# Interface changes in a minibinder against a CHC2 zinc finger domain-containing protein

The binder covered a surface of helices and loops, where aromatic side chains lay among charged ones, on a CHC2 zinc finger domain-containing protein from Streptosporangiaceae.

Target sequence: MTDNEWETTSFPQYTDQQEAEIIRRSPIVDVARDLGITVADRGDGNFTGVCPWCQPSDFVIYSDEGNWICYGCSESGRDVLILVCKVRELWRADAIQWLEQRLNRQASQ

Starting minibinder, 92 residues: QRYERLSVPRYFNILVDQIDDPALRAEIREQLDAARQARNGPQQLLRALRRFRERASARDRPVIDELIALIRLALRERPKGGPVRVLVPIPQ

Structure prediction before any mutation:
Amino acid sequence: MTDNEWETTSFPQYTDQQEAEIIRRSPIVDVARDLGITVADRGDGNFTGVCPWCQPSDFVIYSDEGNWICYGCSESGRDVLILVCKVRELWRADAIQWLEQRLNRQASQ
Amino acid sequence: QRYERLSVPRYFNILVDQIDDPALRAEIREQLDAARQARNGPQQLLRALRRFRERASARDRPVIDELIALIRLALRERPKGGPVRVLVPIPQ
């Protein structure tokens, strides 16, 4: 038995389809606001706001594409899942769980 | 004694401050950032830490061993449900 054996031990992971579904159901602008990021509509599918890490107003969300970047500090991500990972300092699977819990809270309104 | 509940990646980053070699410290932080985004992030980070341990100074190796132990705890406890948290004492 090698030192790697428990490193490959199964624990809950999400399939590509499960991740895509939770991302699709989690609008990035709404999630950013729930994360405490102030963003304003630019009227062209882009939102700009205050970067949670470096504080200038260089944080941009491309809501049609679902990606985001801060031009001030170069933090970026391809989707809302990466945004949660980085803002909440969570592993990818835990960020998905956070998004699922967010959806459940919305449904109980 | 009061405690603060931290995520594993957050506590990992705090422990990294104990690494004396600044270049190694920066490399470990970069690997944590990549691991947070990866599907098998804890496993990826564990493999990277083992490589860093091979070239680390005698002073830094115990810190890397502590980081490895933290990741192994996260892997062992994850199947019990939810994010693994670490209780860290708050100084008085």

All structures were predicted, and the binding outcomes were computed from their interfaces rather than measured. Each round applied changes to the reference, the best binder up to that point.

## Round 1: V8I+R36E

Binder Val8 in helix 1 grazed target Trp91, and Arg36 in helix 2 shared a backbone hydrogen bond with target Arg92. Changing both was predicted to weaken binding greatly, and neither change was kept. With no reliable pose, the loss could not be traced to either position.

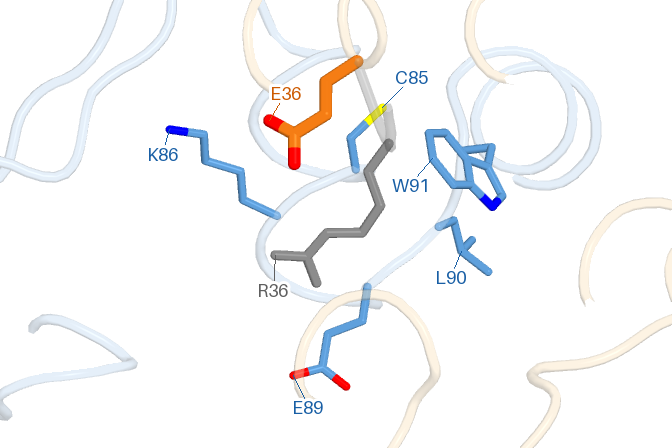
R36E near target Lys86, Glu89 and Trp91, with the old side chain gray, the new one orange and target residues blue. Here and below, any dashes link polar atoms that lie close in one sampled model; the text follows the consensus of the predictions, so the two can differ.

## Round 2: R78I

Binder loop residue Arg78 rested against target Phe11 and formed a salt bridge with target Asp94. The isoleucine variant scored below the reference and was dropped. Its placement was uncertain, but isoleucine cannot form that salt bridge, which may explain the decline.

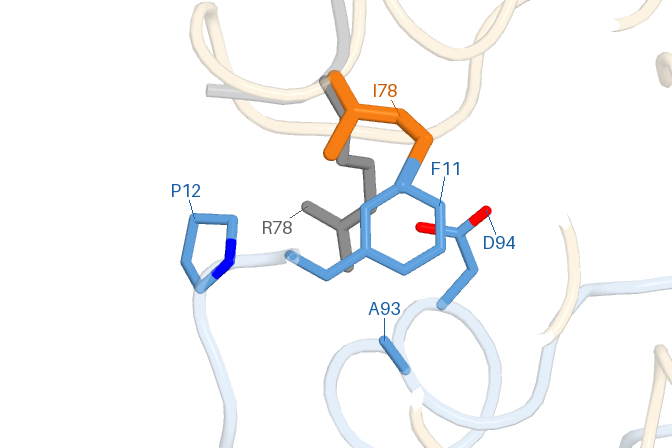
R78I beside target Phe11, Pro12 and Asp94.

## Round 3: S7T+R50K

Binder Ser7 in strand 1 hydrogen-bonded to the backbone of target Glu89, while Arg50 in helix 3 only brushed target Asp3. Predicted binding was stronger with the pair, which entered the reference. Thr7 preserved the hydrogen bond, and Lys50 formed a salt bridge with target Asp3. Binder Asp33 also paired with target Lys86, and binder Leu75 gained a backbone hydrogen bond to target Ser10. These polar contacts may have helped, although neither change was tested alone.

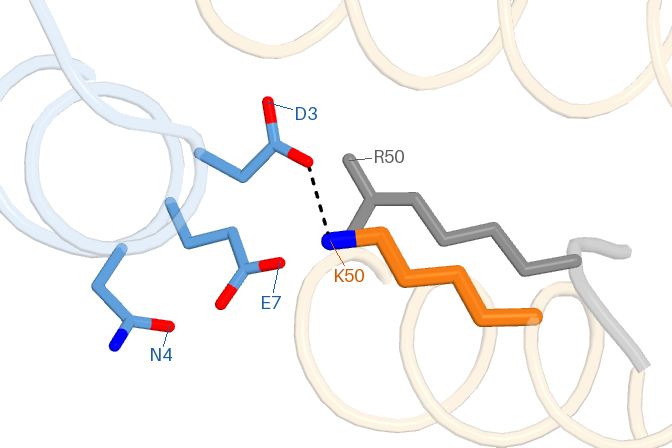
R50K with target Asp3, Asn4 and Glu7.

## Round 4: L46V

Leu46 in binder helix 3 made marginal contact with target Glu7. Valine was predicted to be tolerated without benefit, so the reference stood. Binder Val46 and Gln43 met target Trp6, but binder Ile71 and Leu75 lost their packing against target Trp91 and Glu7, respectively. Gains and losses plausibly cancelled.

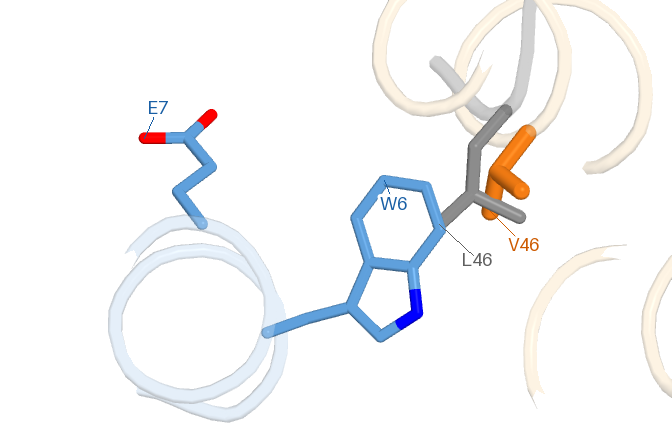
L46V next to target Trp6 and Glu7.

## Round 5: R72H+L75I

In binder helix 4, Arg72 grazed target Asp3, while Leu75 contacted target Glu7 and made a backbone hydrogen bond to target Ser10. The changes were predicted to strengthen binding and were carried forward. His72 and Ile75 both lay against target Trp6, with Ile75 also reaching target Thr9. Binder Gln43, Leu46 and Arg47 gained contacts with target Thr9, Trp6 and Glu7, respectively. Better enclosure of the tryptophan ring was a likely joint benefit.

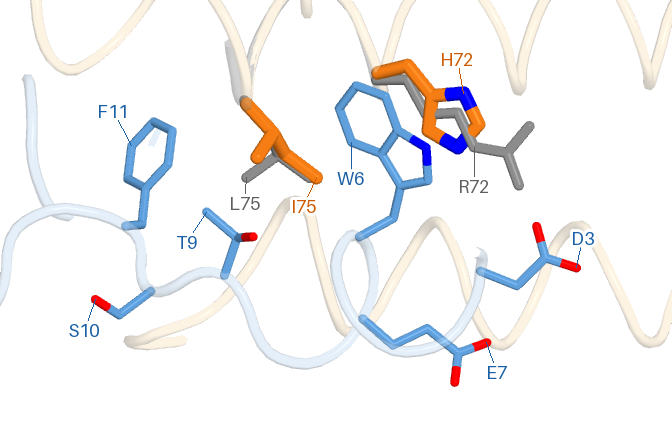
R72H+L75I around target Trp6, Glu7, Thr9 and Ser10.

## Round 6: G82V

Gly82, in a binder loop, lightly touched target Asp94 and Gln97. Valine gave weaker predicted binding and was not retained. It merely skimmed target Gln97, although binder Gly81 gained a backbone hydrogen bond to that residue. A branched side chain may have strained a loop suited to glycine.

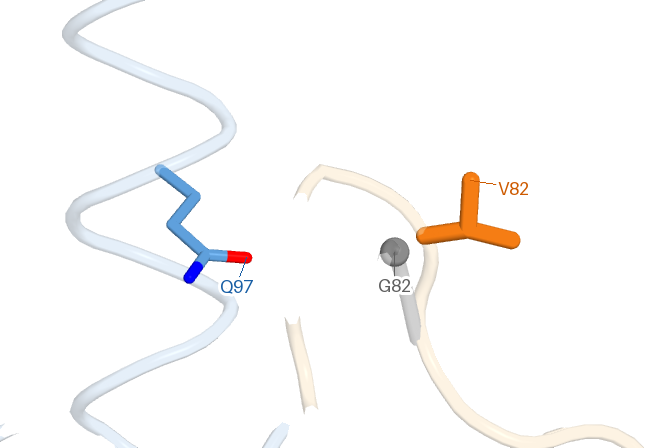
G82V near target Gln97.

## Round 7: N40D+G82K

In the binder's loops, Asn40 hydrogen-bonded to target Gln13, and Gly82 bordered target Asp94 and Gln97. This variant scored below the reference and was set aside. Asp40 lost the hydrogen bond and only brushed target Phe11, while Lys82 remained peripheral and binder Gly81 again bonded to target Gln97. Either change could have been responsible, though the result fitted a preference for glycine at position 82.

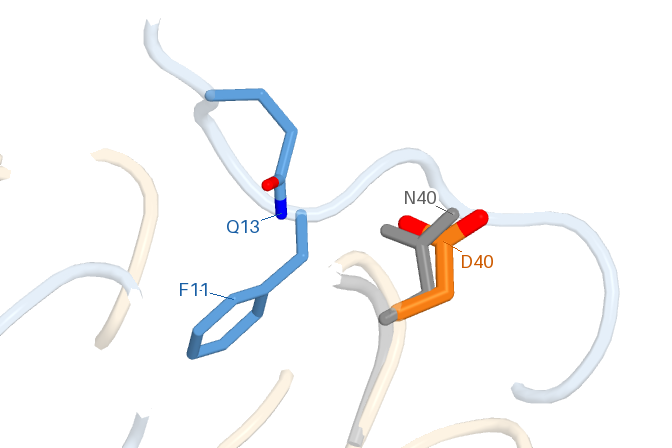
N40D beside target Phe11 and Gln13.

## Round 8: P9M+A38L

Pro9 in binder helix 1 nestled against target Glu89, Leu90 and Trp91, and binder loop residue Ala38 grazed target Arg92. The pair was predicted to be severely damaging and was discarded. Met9 missed target Leu90, Leu38 added nothing, and binder Thr7, Asn40 and Gln43 lost contacts. Compact, rigid proline may have seated this region better, but its effect was not isolated.

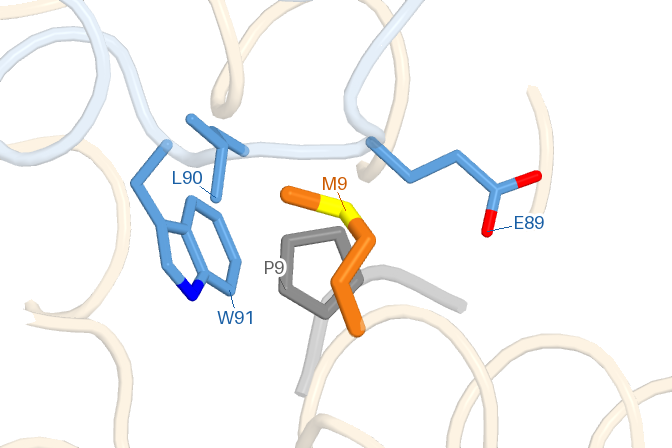
P9M with target Glu89, Leu90 and Trp91.

## Round 9: Q37R+R47H+A74F

Gln37 in binder helix 2 lay against target Ile82 and made a backbone hydrogen bond to target Arg92. Binder Arg47 (helix 3) contacted target Glu7, and Ala74 (helix 4) skimmed target Phe11 and Trp91. Predicted binding was far weaker, leaving the reference in place. No dependable pose emerged, so crowding by the larger residues at 37 and 74 remained a conjecture.

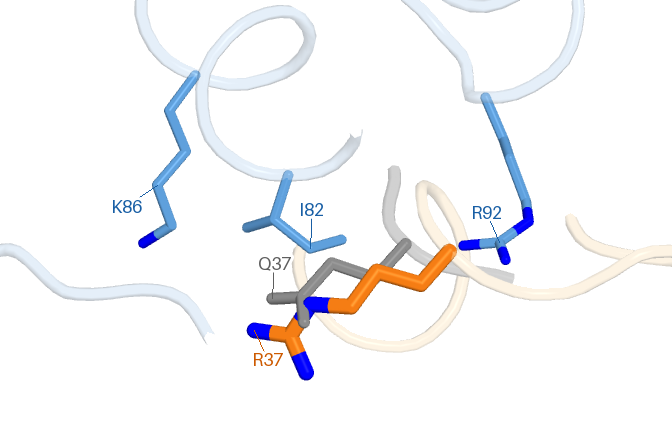
Q37R near target Ile82, Lys86 and Arg92.

## Round 10: P42V+K50H+R78I

In binder helix 3, Pro42 sat against target Phe11 and Trp91, and Lys50 now paired with target Glu7. Binder Arg78 contacted target Phe11, Pro12 and Asp94. The variant scored far below the reference and was dropped. It could not be placed reliably. R78I, already unfavorable alone, probably contributed.

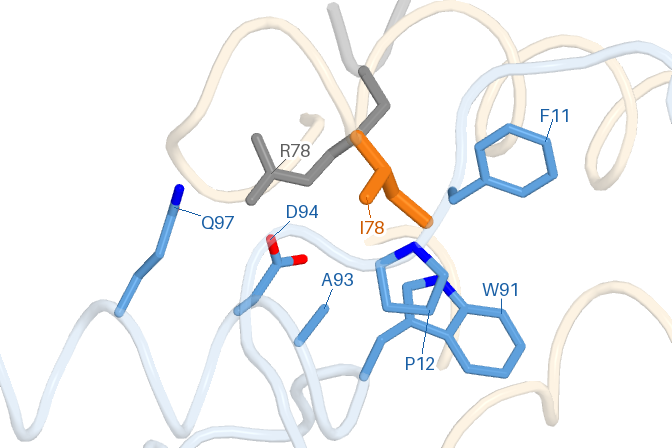
R78I among target Phe11, Pro12, Trp91 and Asp94.

## Round 11: R36M

Arg36 in binder helix 2 engaged target Arg92 through a hydrogen bond between backbones. Methionine was predicted to be advantageous and joined the reference. It kept that bond and added packing against target Glu89, Leu90 and Trp91. A flexible, nonpolar side chain apparently suited this patch well enough to outweigh contacts lost by binder Asn40, Pro42 and Gln43. The charged glutamate of round 1 would have lacked this advantage.

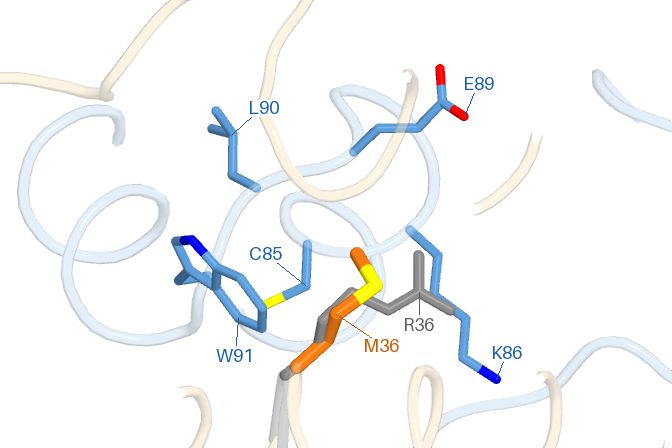
R36M alongside target Glu89, Leu90 and Trp91.

## Round 12: T7R

Thr7 in binder strand 1 hydrogen-bonded to the backbone of target Glu89. Arginine was predicted to weaken binding sharply, so threonine stayed. Arg7 touched target Leu90 and bonded instead to the backbone of target Arg88, bringing two positive charges together. Binder Val8 and Pro9 also lost packing. Repulsion and added length probably unsettled a site that had accepted serine and threonine.

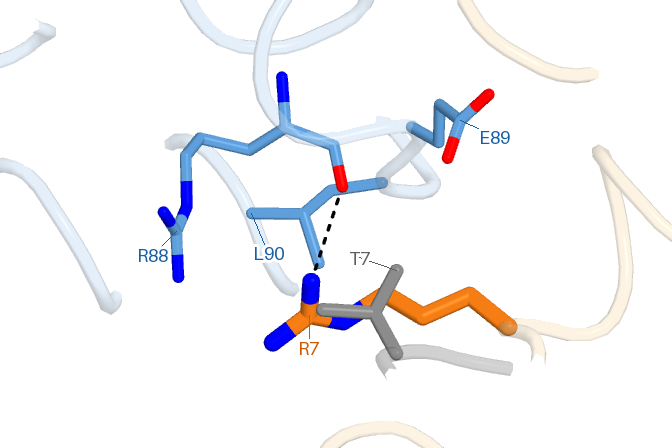
T7R next to target Arg88, Glu89 and Leu90.

## Round 13: N40E+G81N

Binder loop residues Asn40 and Gly81 had no persistent target contacts at this stage. Predicted binding was essentially unchanged, and the pair was not adopted. The pose shifted, but Glu40 and Asn81 only grazed target Gln13 and Gln101, respectively, presumably too lightly to matter.

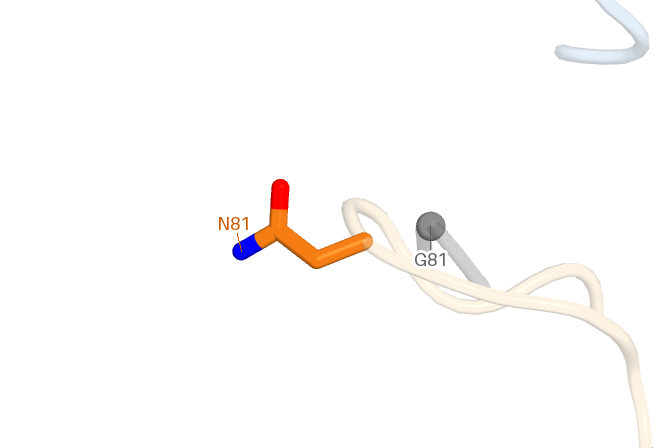
G81N, with the old binder laid onto the new pose and no target residue close enough to draw.

## Round 14: K50R+L67R

Neither binder Lys50 (helix 3) nor Leu67 (helix 4) consistently touched the target in this reference. The variant scored about level with it and was not kept. Arg50 formed a salt bridge with target Asp3, while Arg67 found no partner. Binder Pro42 and Arg78 gained contacts, but Val8 lost its packing on target Trp91, suggesting an even trade.

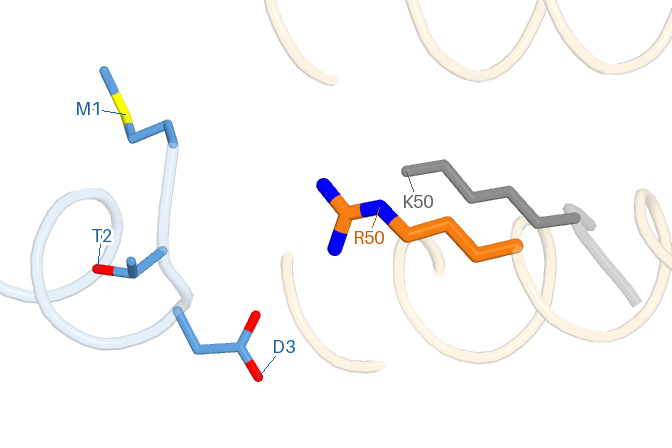
K50R near target Met1, Thr2 and Asp3.

## Round 15: G41A+P42I

Binder loop residue Gly41 brushed target Trp91, and Pro42 in helix 3 rested against it. The changes were predicted to be highly damaging and were rejected. Ile42 reached target Trp6, Phe11 and Trp91, and binder Asn40 met target Glu7, but binder Ala41 and Leu45 lost touch with target Trp91. The contacts hardly explained so large a loss; glycine and proline may have shaped the turn into the helix.

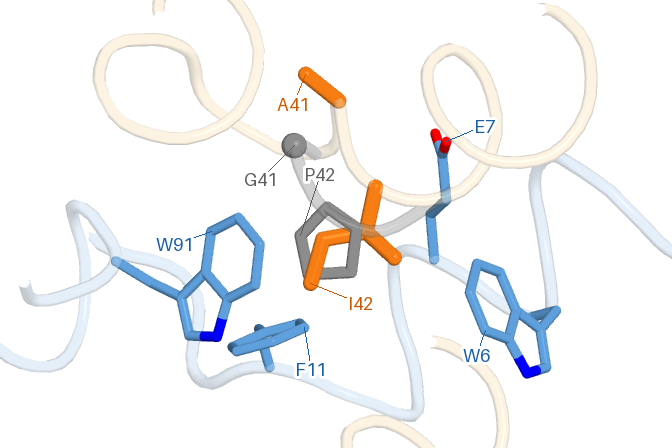
G41A+P42I with target Trp6, Phe11 and Trp91.

## Round 16: N40E+Q43P+G81N

Binder Asn40 and Gly81 in the loops and Gln43 in helix 3 all lacked stable target contacts. The variant scored above the reference and replaced it. In a shifted pose, Pro43 lay against target Glu7 and Phe11, while Glu40 and Asn81 stayed marginal. Binder Arg39, Pro42 and Arg76 gained packing on target Gln13, Phe11 and Trp6, respectively. Only Q43P distinguished this variant from round 13, so it made the difference in this background, perhaps by stiffening the start of the helix.

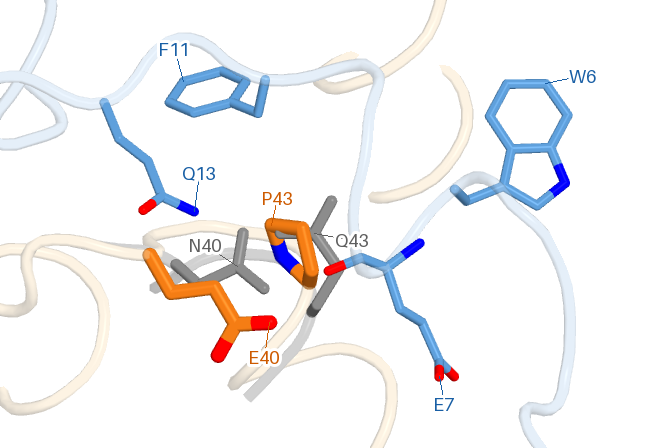
N40E+Q43P beside target Glu7, Phe11 and Gln13.

## Round 17: T7D+R39M

Binder Thr7 bonded to the backbone of target Glu89. Binder loop residue Arg39 formed salt bridges with target Asp16 and Glu19, touched target Gln13 and hydrogen-bonded to the backbone of target Tyr14. Predicted binding became much weaker, and the reference was retained. No trustworthy pose was obtained. Methionine cannot make those salt bridges, and aspartate may have repelled target Glu89, but the effects were not separated.

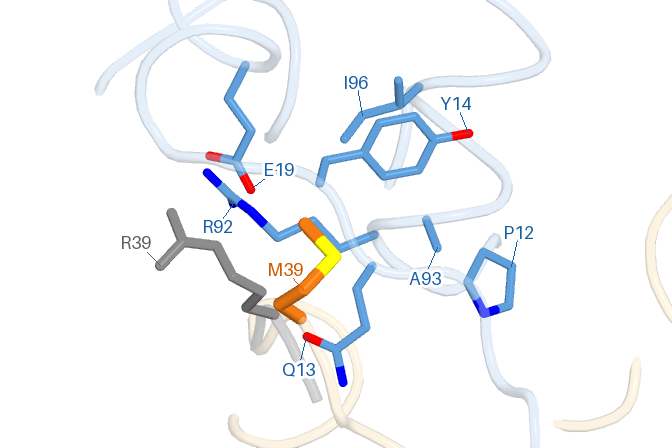
R39M among target Gln13, Tyr14, Glu19 and Arg92.

## S7T+R36M+N40E+Q43P+R50K+R72H+L75I+G81N

The best design came from round 16. It had a confidently modelled interface and far stronger predicted binding than the starting binder.

Final sequence: QRYERLTVPRYFNILVDQIDDPALRAEIREQLDAAMQAREGPPQLLRALKRFRERASARDRPVIDELIALIHLAIRERPKNGPVRVLVPIPQ

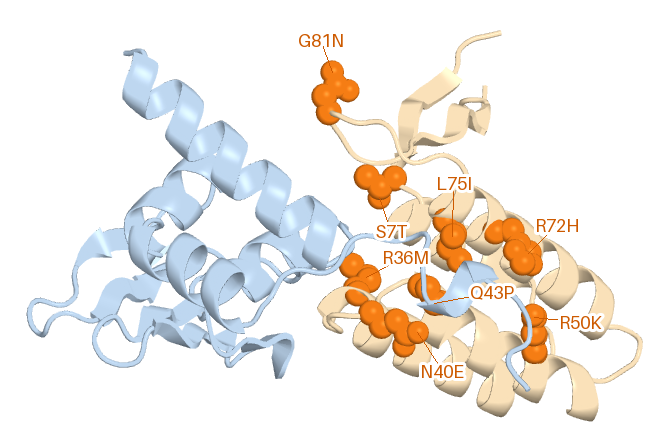
The final complex, with the target pale blue, the binder pale orange and side chains that differ from the start as orange spheres.

## What the predictions favored

The predictions favored largely nonpolar cover for the target's aromatic residues. Binder Val8, Pro9, Leu32, Met36, Pro42, Leu45 and Ile71 surrounded target Trp91. Binder His72, Ile75 and Arg76 covered target Trp6, and binder Pro42, Pro43 and Arg78 met target Phe11. Flexible, nonpolar methionine at 36 and rigid proline at 43 were the most clearly isolated gains.

Around this core, the favored binder had a small hydroxyl side chain at 7, aspartate at 33 opposite target Lys86, backbone hydrogen bonds from 36 and 37 to target Arg92, and arginine at 39 facing target Asp16 and Glu19. Position 50 accepted lysine or arginine.

Single changes argued against arginine at binder position 7, isoleucine at 78 and valine at 82. The predictions also disfavored variants that replaced binder Pro9, Gln37, Arg39, Gly41 or Pro42, or placed an acidic residue at 7 or 36, although that evidence came only from combined changes.